Student: A histidine sits on a helix of holo-[acyl-carrier-protein] synthase, at the site a nanobody is modelled against.
The target's sequence is MLSTGIDIIEIERIKKTINRYGNKFLNRIYSEKEIDYCHSKSNPYPSYAVRFAAKEAYIKYNEGLNGLNFKDIEIRNNQNGKPLLYIKGKKKKCSISLSHSRKNAVAVVIGGKN
The starting nanobody's sequence is QVQLQESGGGLVQAGGSLRLSCAVSGSNFSIYMMGWYRQAPGKQREFVASITPGGNTLYRDSVKGRFTISRDNAKNTVYLQMNSLKPEDTAVYYCNAIDNSGPVYDPEDDYWGQGTQVTVSS

Modelled complex:
């Protein structure tokens, strides 16, 4: 049996939040590794937005936070740029896919129940 | 204990340049995520620029291309080079340091300077 989670978010919403609160917002939501990755991009805002959507998608897949903080739900990229999901530092078997347009970021999480 | 001191503010004509410095005293500067913020009279404080321990940067849209944040870990100092200044850049500018190495964000690891005034005349 497969379980899924999907989320979509406006990139402008994330940008406005970052432009208001800066590093305080970033460190509340994203891991050090995620911040390093996103800041390294010439335009970091889509990368931050799609990771926010990925965390929301995982929450839907997982049927809640269950004691996790957003920072605990971590997207890392392998050498080929493939996004992988880590929870409290441990790689999860579920699959994620991330995409964005000019205005919106979407993420999907798919995996087995258990 | 970590202390932050900004300098380099002043009065400048529109189109001019200023370089702000933030000297950080205390232990391990190299692990801090550094940022510049600003607050104009009657407005809320807003983010300007960010630099990670590894030197990666992020800017608010209205300053990107005009402002450059940089750090010198040997001098425990973060800089904000401000070019093509506009009257809307007038504000008190604050330096901020956050230790983001831990698994949980702790507000007590969030340090601020006292600010330096930047005034851009038209």
């Amino acid at each position: 049996m497969l379980s899924t989670g999907i989320d979509i978010i406006e990139i402008e919403r994330i940008k406005k939040t970052i432009n208001r609160y800066g590093n305080k917002f970033l460190n509340r939501i994203y891991s050090e590794k995620e911040i390093d990755y996103c800041h390294s991009k010439s335009n970091p805002y889509p990368s931050y937005a799609v990771r926010f959507a990925a965390k929301e998608a995982y929450i839907k897949y997982n049927e809640g936070l269950n004691g996790l903080n957003f920072k605990d739900i971590e997207i890392r990229n392998n050498q080929n740029g493939k996004p992988l999901l880590y929870i409290k530092g441990k790689k999860k078997k579920c699959s994620i896919s991330l995409s964005h347009s000019r205005k919106n970021a979407v993420a999907v999480v798919i995996g087995g129940k258990n | 204990q970590v202390q932050l001191q900004e300098s380099g503010g002043g009065l400048v004509q529109a189109g001019g340049s200023l370089r702000l410095s933030c000297a950080v005293s205390g232990s391990n500067f190299s692990i801090y995520m550094m940022g510049w913020y600003r607050q104009a009279p009657g407005k809320q404080r807003e983010f300007v620029a960010s630099i990670t321990p590894g030197g990666n940067t992020l800017y608010r849209d209205s300053v990107k291309g005009r402002f450059t944040i940089s750090r010198d870990n040997a001098k425990n100092t973060v800089y904000l080079q401000m070019n093509s200044l506009k009257p809307e850049d007038t504000a008190v500018y604050y330096c901020n340091a956050i230790d983001n190495s831990g698994p949980v964000y702790d507000p007590e690891d969030d340090y601020w300077g006292q600010g330096t005034q930047v005034t851009v005349s038209s």
Numbering runs sequentially along each chain. How should I read the results?

Tutor: Structures and binding outcomes alike are computed predictions, with no assay behind them. That histidine is the target's His39, which initially meets the nanobody's CDR2, while target Asn23 meets CDR1, CDR2, CDR3 and the framework. Each candidate makes replacements in the template, the best nanobody so far.

Student: What is your verdict on Gly54→Arg/Val104→Gln/Glu108→Arg?

Tutor: Favourable: predicted binding rises, making this the template. In CDR2, Gly54 has no steady partner, whereas arginine forms a salt bridge with target Asp36. In CDR3, position 104 trades a brush with target Lys71 for packing against Asn69, and 108 still lacks stable contact. The charge pair plausibly helps, though its share isn't isolated.

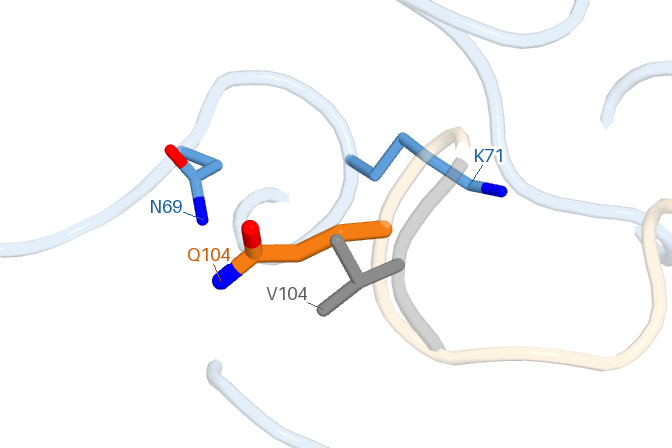
Val104→Gln near target Asn69 and Lys71, with the old side chain gray, the new orange and target residues blue. Only one of the repeated predictions is pictured each time, with dashes for its possible hydrogen bonds; the text goes by what most predictions agree on, which may be fewer bonds.

Student: Would you expect Gly35→Tyr/Asn56→Leu/Ser101→Tyr to weaken binding?

Tutor: Yes, far weaker binding is predicted, with no reliable pose. The template's Asn56 hydrogen-bonds to target Asp36, which a leucine side chain cannot do. Its Gly35 and Ser101 only graze target Asn23 and Glu32, and tyrosines might crowd them.

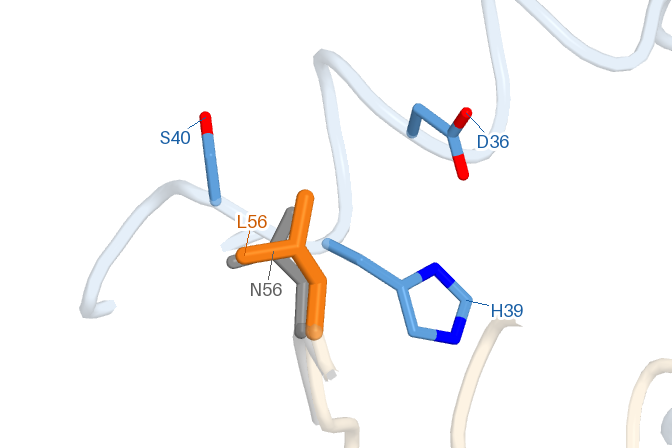
Asn56→Leu with target Asp36, His39 and Ser40.

Student: Is Met33→Asp/Leu58→Ile predicted to improve, impair or maintain binding?

Tutor: It is expected to impair it greatly. In CDR1, Met33 packs against target Asn23, Ile35 and His39; aspartate exchanges all that for a hydrogen bond to Asn27. In CDR2, isoleucine branches closer to the backbone than leucine and loses target Ile18 and Tyr48. Either loss of packing could matter.

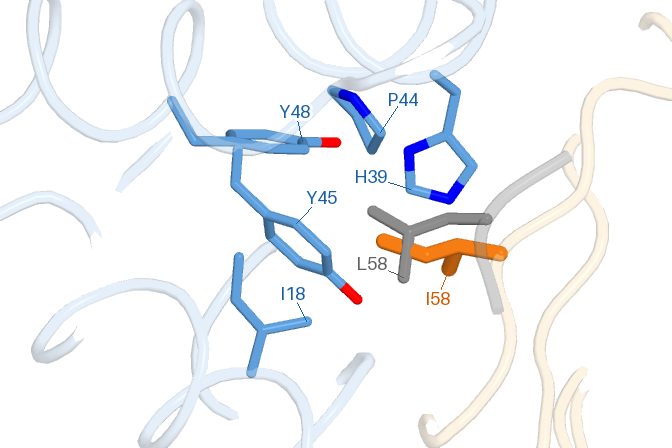
Leu58→Ile with target Ile18, His39, Pro44, Tyr45 and Tyr48.

Student: How do you judge Ser50→Arg/Thr57→Arg/Gly102→Tyr?

Tutor: Very unfavourably; the prediction yields no dependable complex. The binder's small Ser50 hydrogen-bonds to both target Asn23 and His39, where arginine may not fit. Its Thr57 only skims His39, and its Gly102 bonds through the backbone to target Lys71, which tyrosine could disturb.

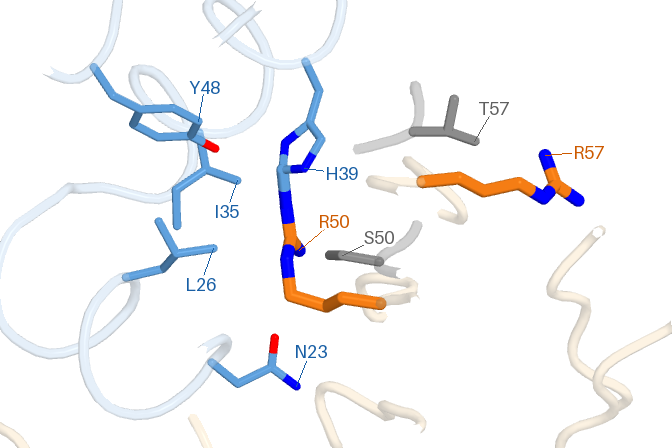
Ser50→Arg/Thr57→Arg with target Asn23, Leu26, Ile35, His39 and Tyr48.

Student: Should I expect weaker binding from Ser50→Pro/Arg54→Ala/Pro103→Thr?

Tutor: Yes, much weaker, and the modelled pose is unreliable. Proline lacks the hydroxyl for bridging target Asn23 and His39, and alanine cannot pair with Asp36. The binder's Pro103 hardly meets the target, but may shape CDR3.

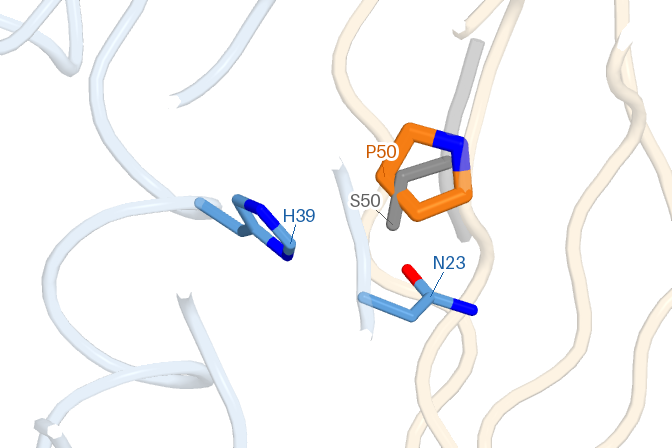
Ser50→Pro with target Asn23 and His39.

Student: What is your estimate for Met33→Glu/Gln104→Asp?

Tutor: Predicted binding is much impaired, with no trustworthy pose. Glutamate brings charge where methionine lies against the target's nonpolar Ile35, possibly a costly mismatch. Shortening Gln104 could also forfeit its contact with target Asn69.

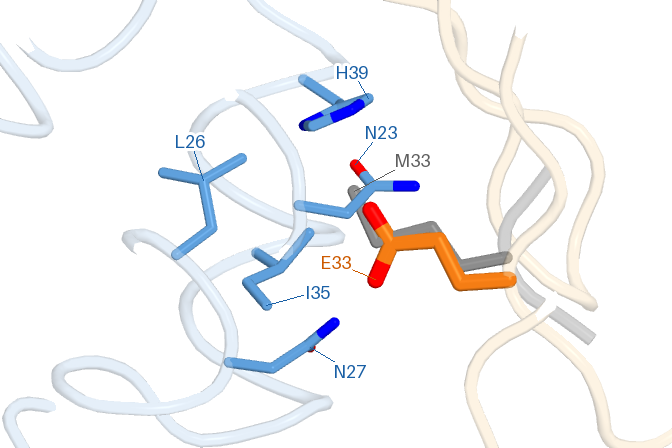
Met33→Glu with target Asn23, Leu26, Asn27, Ile35 and His39.

Student: What verdict does Thr52→Phe/Asn100→Trp get?

Tutor: Unfavourable: predicted binding drops sharply. Phe52 reaches target Leu26 and Ile35 but gives up threonine's His39 packing and Asp36 hydrogen bond. Trp100 also reaches Ile35 and bonds to target Glu32, losing asparagine's bonds to Asn27 and Lys71. The binder's Met33 comes off Ile35, suggesting that the rings displace an existing fit.

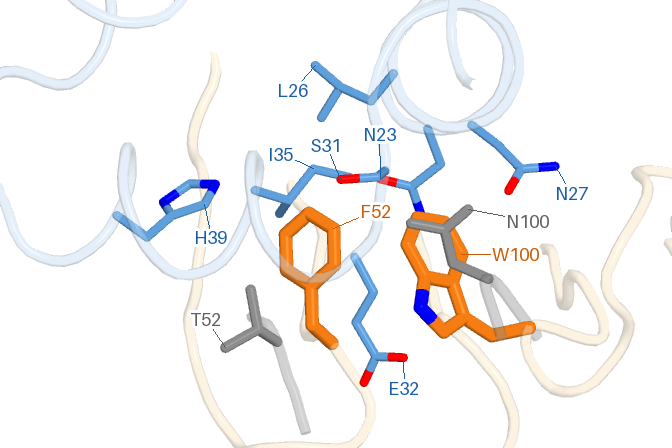
Thr52→Phe/Asn100→Trp with target Asn23, Leu26, Asn27, Glu32, Ile35 and His39.

Student: Is Arg54→Tyr/Thr57→Trp expected to bind less well than the template?

Tutor: Yes, far less well, by prediction. Tyr54 still rests against target Asp36 but cannot form the salt bridge. Trp57, like threonine, scarcely reaches target His39. The missing charge is a reasonable suspect, though tryptophan may contribute.

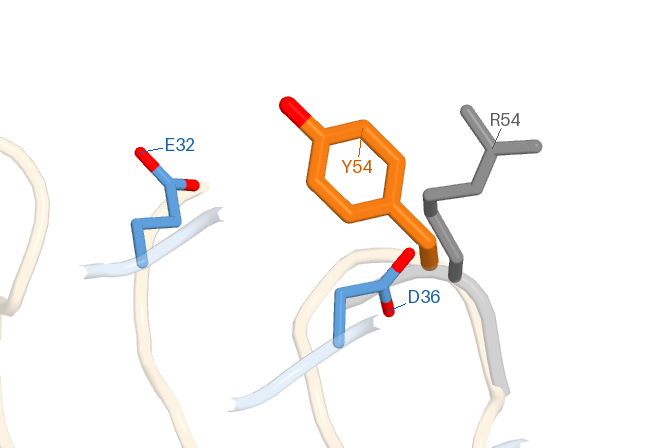
Arg54→Tyr with target Glu32 and Asp36.

Student: Which way does Tyr59→Phe move predicted binding?

Tutor: It stays about level in the model, and the template stands. Both residues hydrogen-bond to target Tyr45 through their backbone, so the hydroxyl appears dispensable.

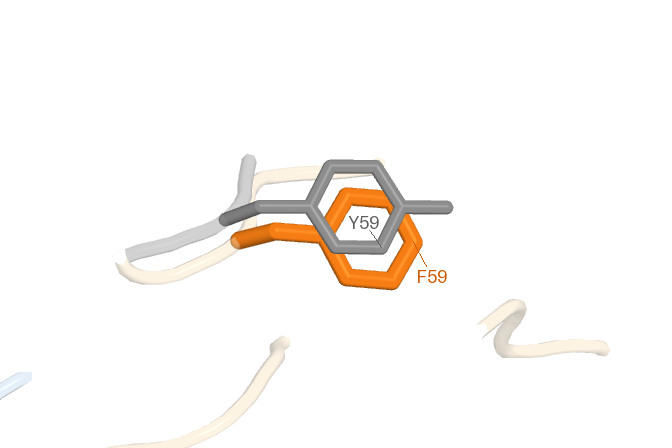
Tyr59→Phe, with no target residue close enough to draw.

Student: And your verdict on Met33→Leu?

Tutor: Favourable; computed binding goes up, and this becomes the template. Leucine keeps target Asn23 and Ile35 while releasing His39. The framework's Tyr37 gains packing and a hydrogen bond with target Tyr21, and its Asp61 gains a backbone bond to target Asn19. Both bonds also appear with Tyr59→Phe, so leucine's compact, less flexible shape may be the better explanation.

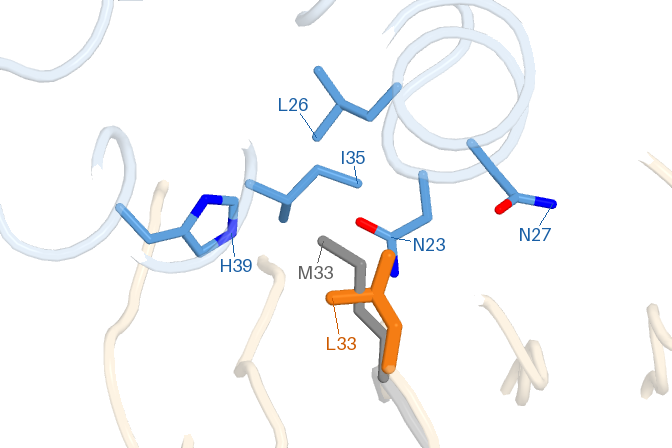
Met33→Leu with target Asn23, Leu26, Asn27, Ile35 and His39.

Student: Do you anticipate a loss with Leu33→Ser/Asn56→Ser/Asn100→Ile?

Tutor: Yes, a large predicted loss. Ser33 hydrogen-bonds to target Asn23 but leaves Ile35. Ser56 retains target His39 while losing Ser40 and the Asp36 bond. Ile100 keeps target Glu32 and adds packing on Asn27. The binder's Ser50 also loses His39, so the smaller side chains may loosen the central fit.

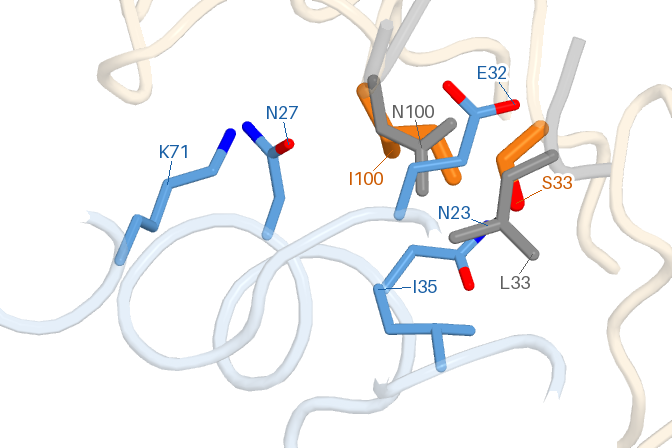
Leu33→Ser/Asn100→Ile with target Asn23, Asn27, Glu32, Ile35 and Lys71.

Student: How would you estimate Tyr105→Arg?

Tutor: It is expected to maintain binding, leaving the template unchanged. Tyrosine lies against target Arg28, while arginine finds no lasting partner. That CDR3 contact seems to contribute little.

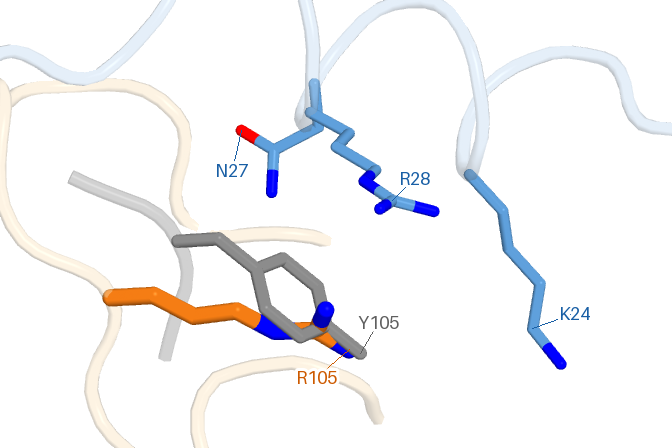
Tyr105→Arg with target Lys24, Asn27 and Arg28.

Student: How do you rate Gly35→Phe/Leu58→Asn/Asn96→Ser?

Tutor: Very unfavourable, with no convincing predicted pose. The template's Leu58 nestles among target Ile18, His39, Pro44, Tyr45 and Tyr48, a largely nonpolar patch probably ill suited to asparagine. Its Gly35 and Asn96 just brush target Asn23, where a ring replacing glycine might lack room.

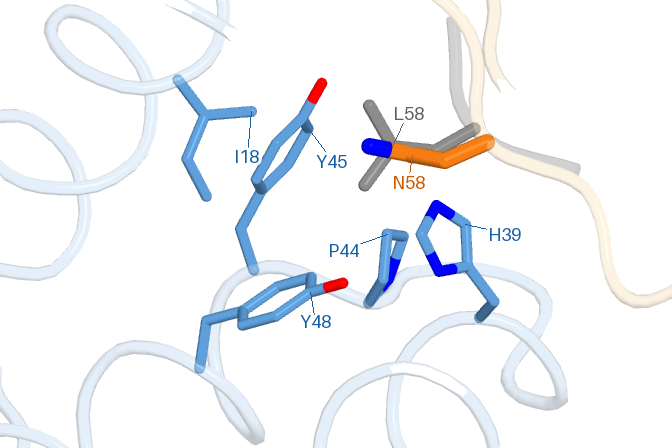
Leu58→Asn with target Ile18, His39, Pro44, Tyr45 and Tyr48.

Student: Would you expect Leu33→Phe/Met34→Gln to bind less well?

Tutor: Yes, much weaker binding is expected. Phe33 keeps target Ile35 but shifts from Asn23 toward Asn27 and Glu32. Gln34 preserves the backbone bond to Asn23. Although CDR3 gains hydrogen bonds, packing is lost at target Tyr21, His39 and Tyr48. The ring may be too bulky, or glutamine may unsettle CDR1.

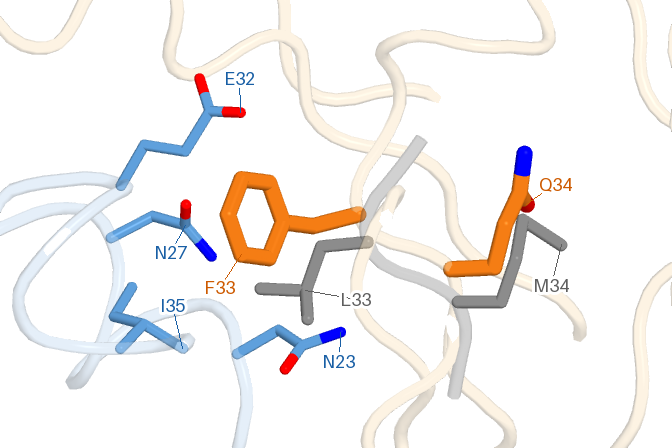
Leu33→Phe/Met34→Gln with target Asn23, Asn27, Glu32 and Ile35.

Student: Does Tyr59→Glu/Tyr105→Asp help, hurt or change nothing?

Tutor: It is predicted to improve binding and becomes the template. Glu59 loses the backbone bond to target Tyr45, and Asp105 leaves target Arg28 without finding another partner. Elsewhere, the binder's Asn100 gains bonds to target Asn27 and the Tyr30 backbone, its Phe47 gains packing on target Tyr21, and its Leu58 releases target Tyr45 and Tyr48. The new residues' own contacts don't explain the gain; a shifted pose might.

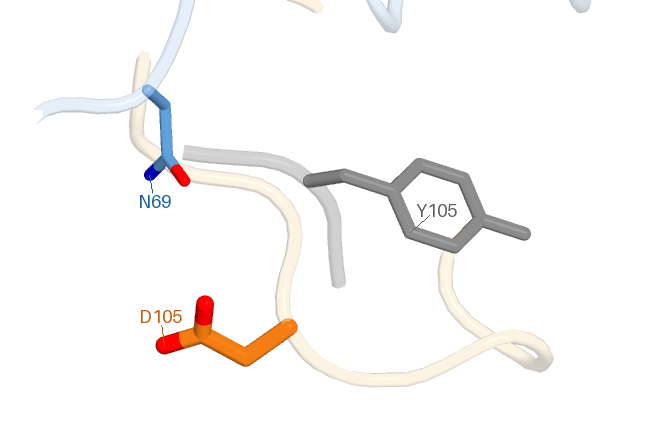
Tyr105→Asp near target Asn69, with the old binder laid onto the new pose.

Student: What is the verdict on Ser101→Glu?

Tutor: Neutral; predicted binding is flat, so serine stays. It has no steady contact, and glutamate lands near the like-charged target Glu32 with neither evident benefit nor penalty.

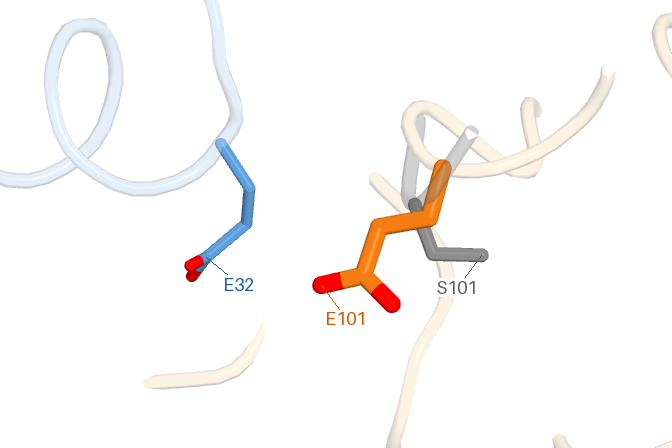
Ser101→Glu with target Glu32.

Student: Which design is best overall?

Tutor: The one carrying Met33→Leu/Gly54→Arg/Tyr59→Glu/Val104→Gln/Tyr105→Asp/Glu108→Arg. It is predicted to bind far better than the start, with a confidently modelled interface.
Its sequence is QVQLQESGGGLVQAGGSLRLSCAVSGSNFSIYLMGWYRQAPGKQREFVASITPRGNTLERDSVKGRFTISRDNAKNTVYLQMNSLKPEDTAVYYCNAIDNSGPQDDPRDDYWGQGTQVTVSS

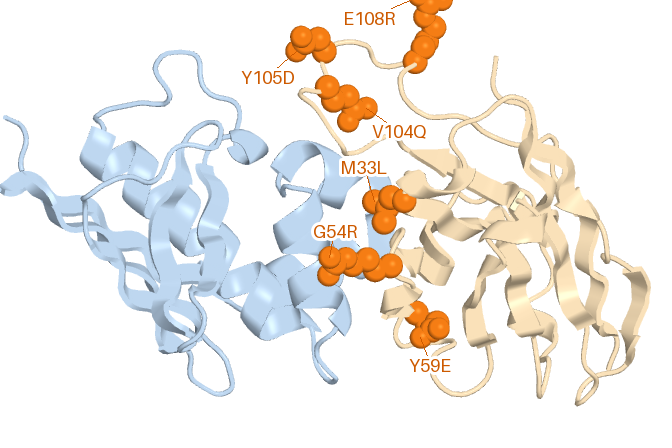
The final complex, target pale blue and binder pale orange, with side chains that differ from the start as orange spheres.

Student: So what does this target want from a binder?

Tutor: The predictions favor leucine at binder position 33, against target Asn23 and Ile35; this is the only improvement traced to one replacement. Around target Asp36 and His39, they favor small hydrogen-bonding residues at binder positions 50, 52 and 56, a positive arginine at 54, and leucine at 58, which also reaches target Ile18 and Pro44. Binder Asn100 supplies polar contacts to the target's Asn27 and nearby backbone.

The unvaried framework also carries the interface: its Tyr37 and Phe47 lie against target Tyr21, and its Asp61 pairs with target Lys15. Binder positions 59, 101 and 105 tolerate change, with the acidic pair at 59 and 105 favored together.

The predictions argue against charged, very small or aromatic residues at 33, rings at 35, 52 and 100, replacing Ser50 or Leu58, and removing the charge at 54. Those cautions come from combined replacements, so each is an inference.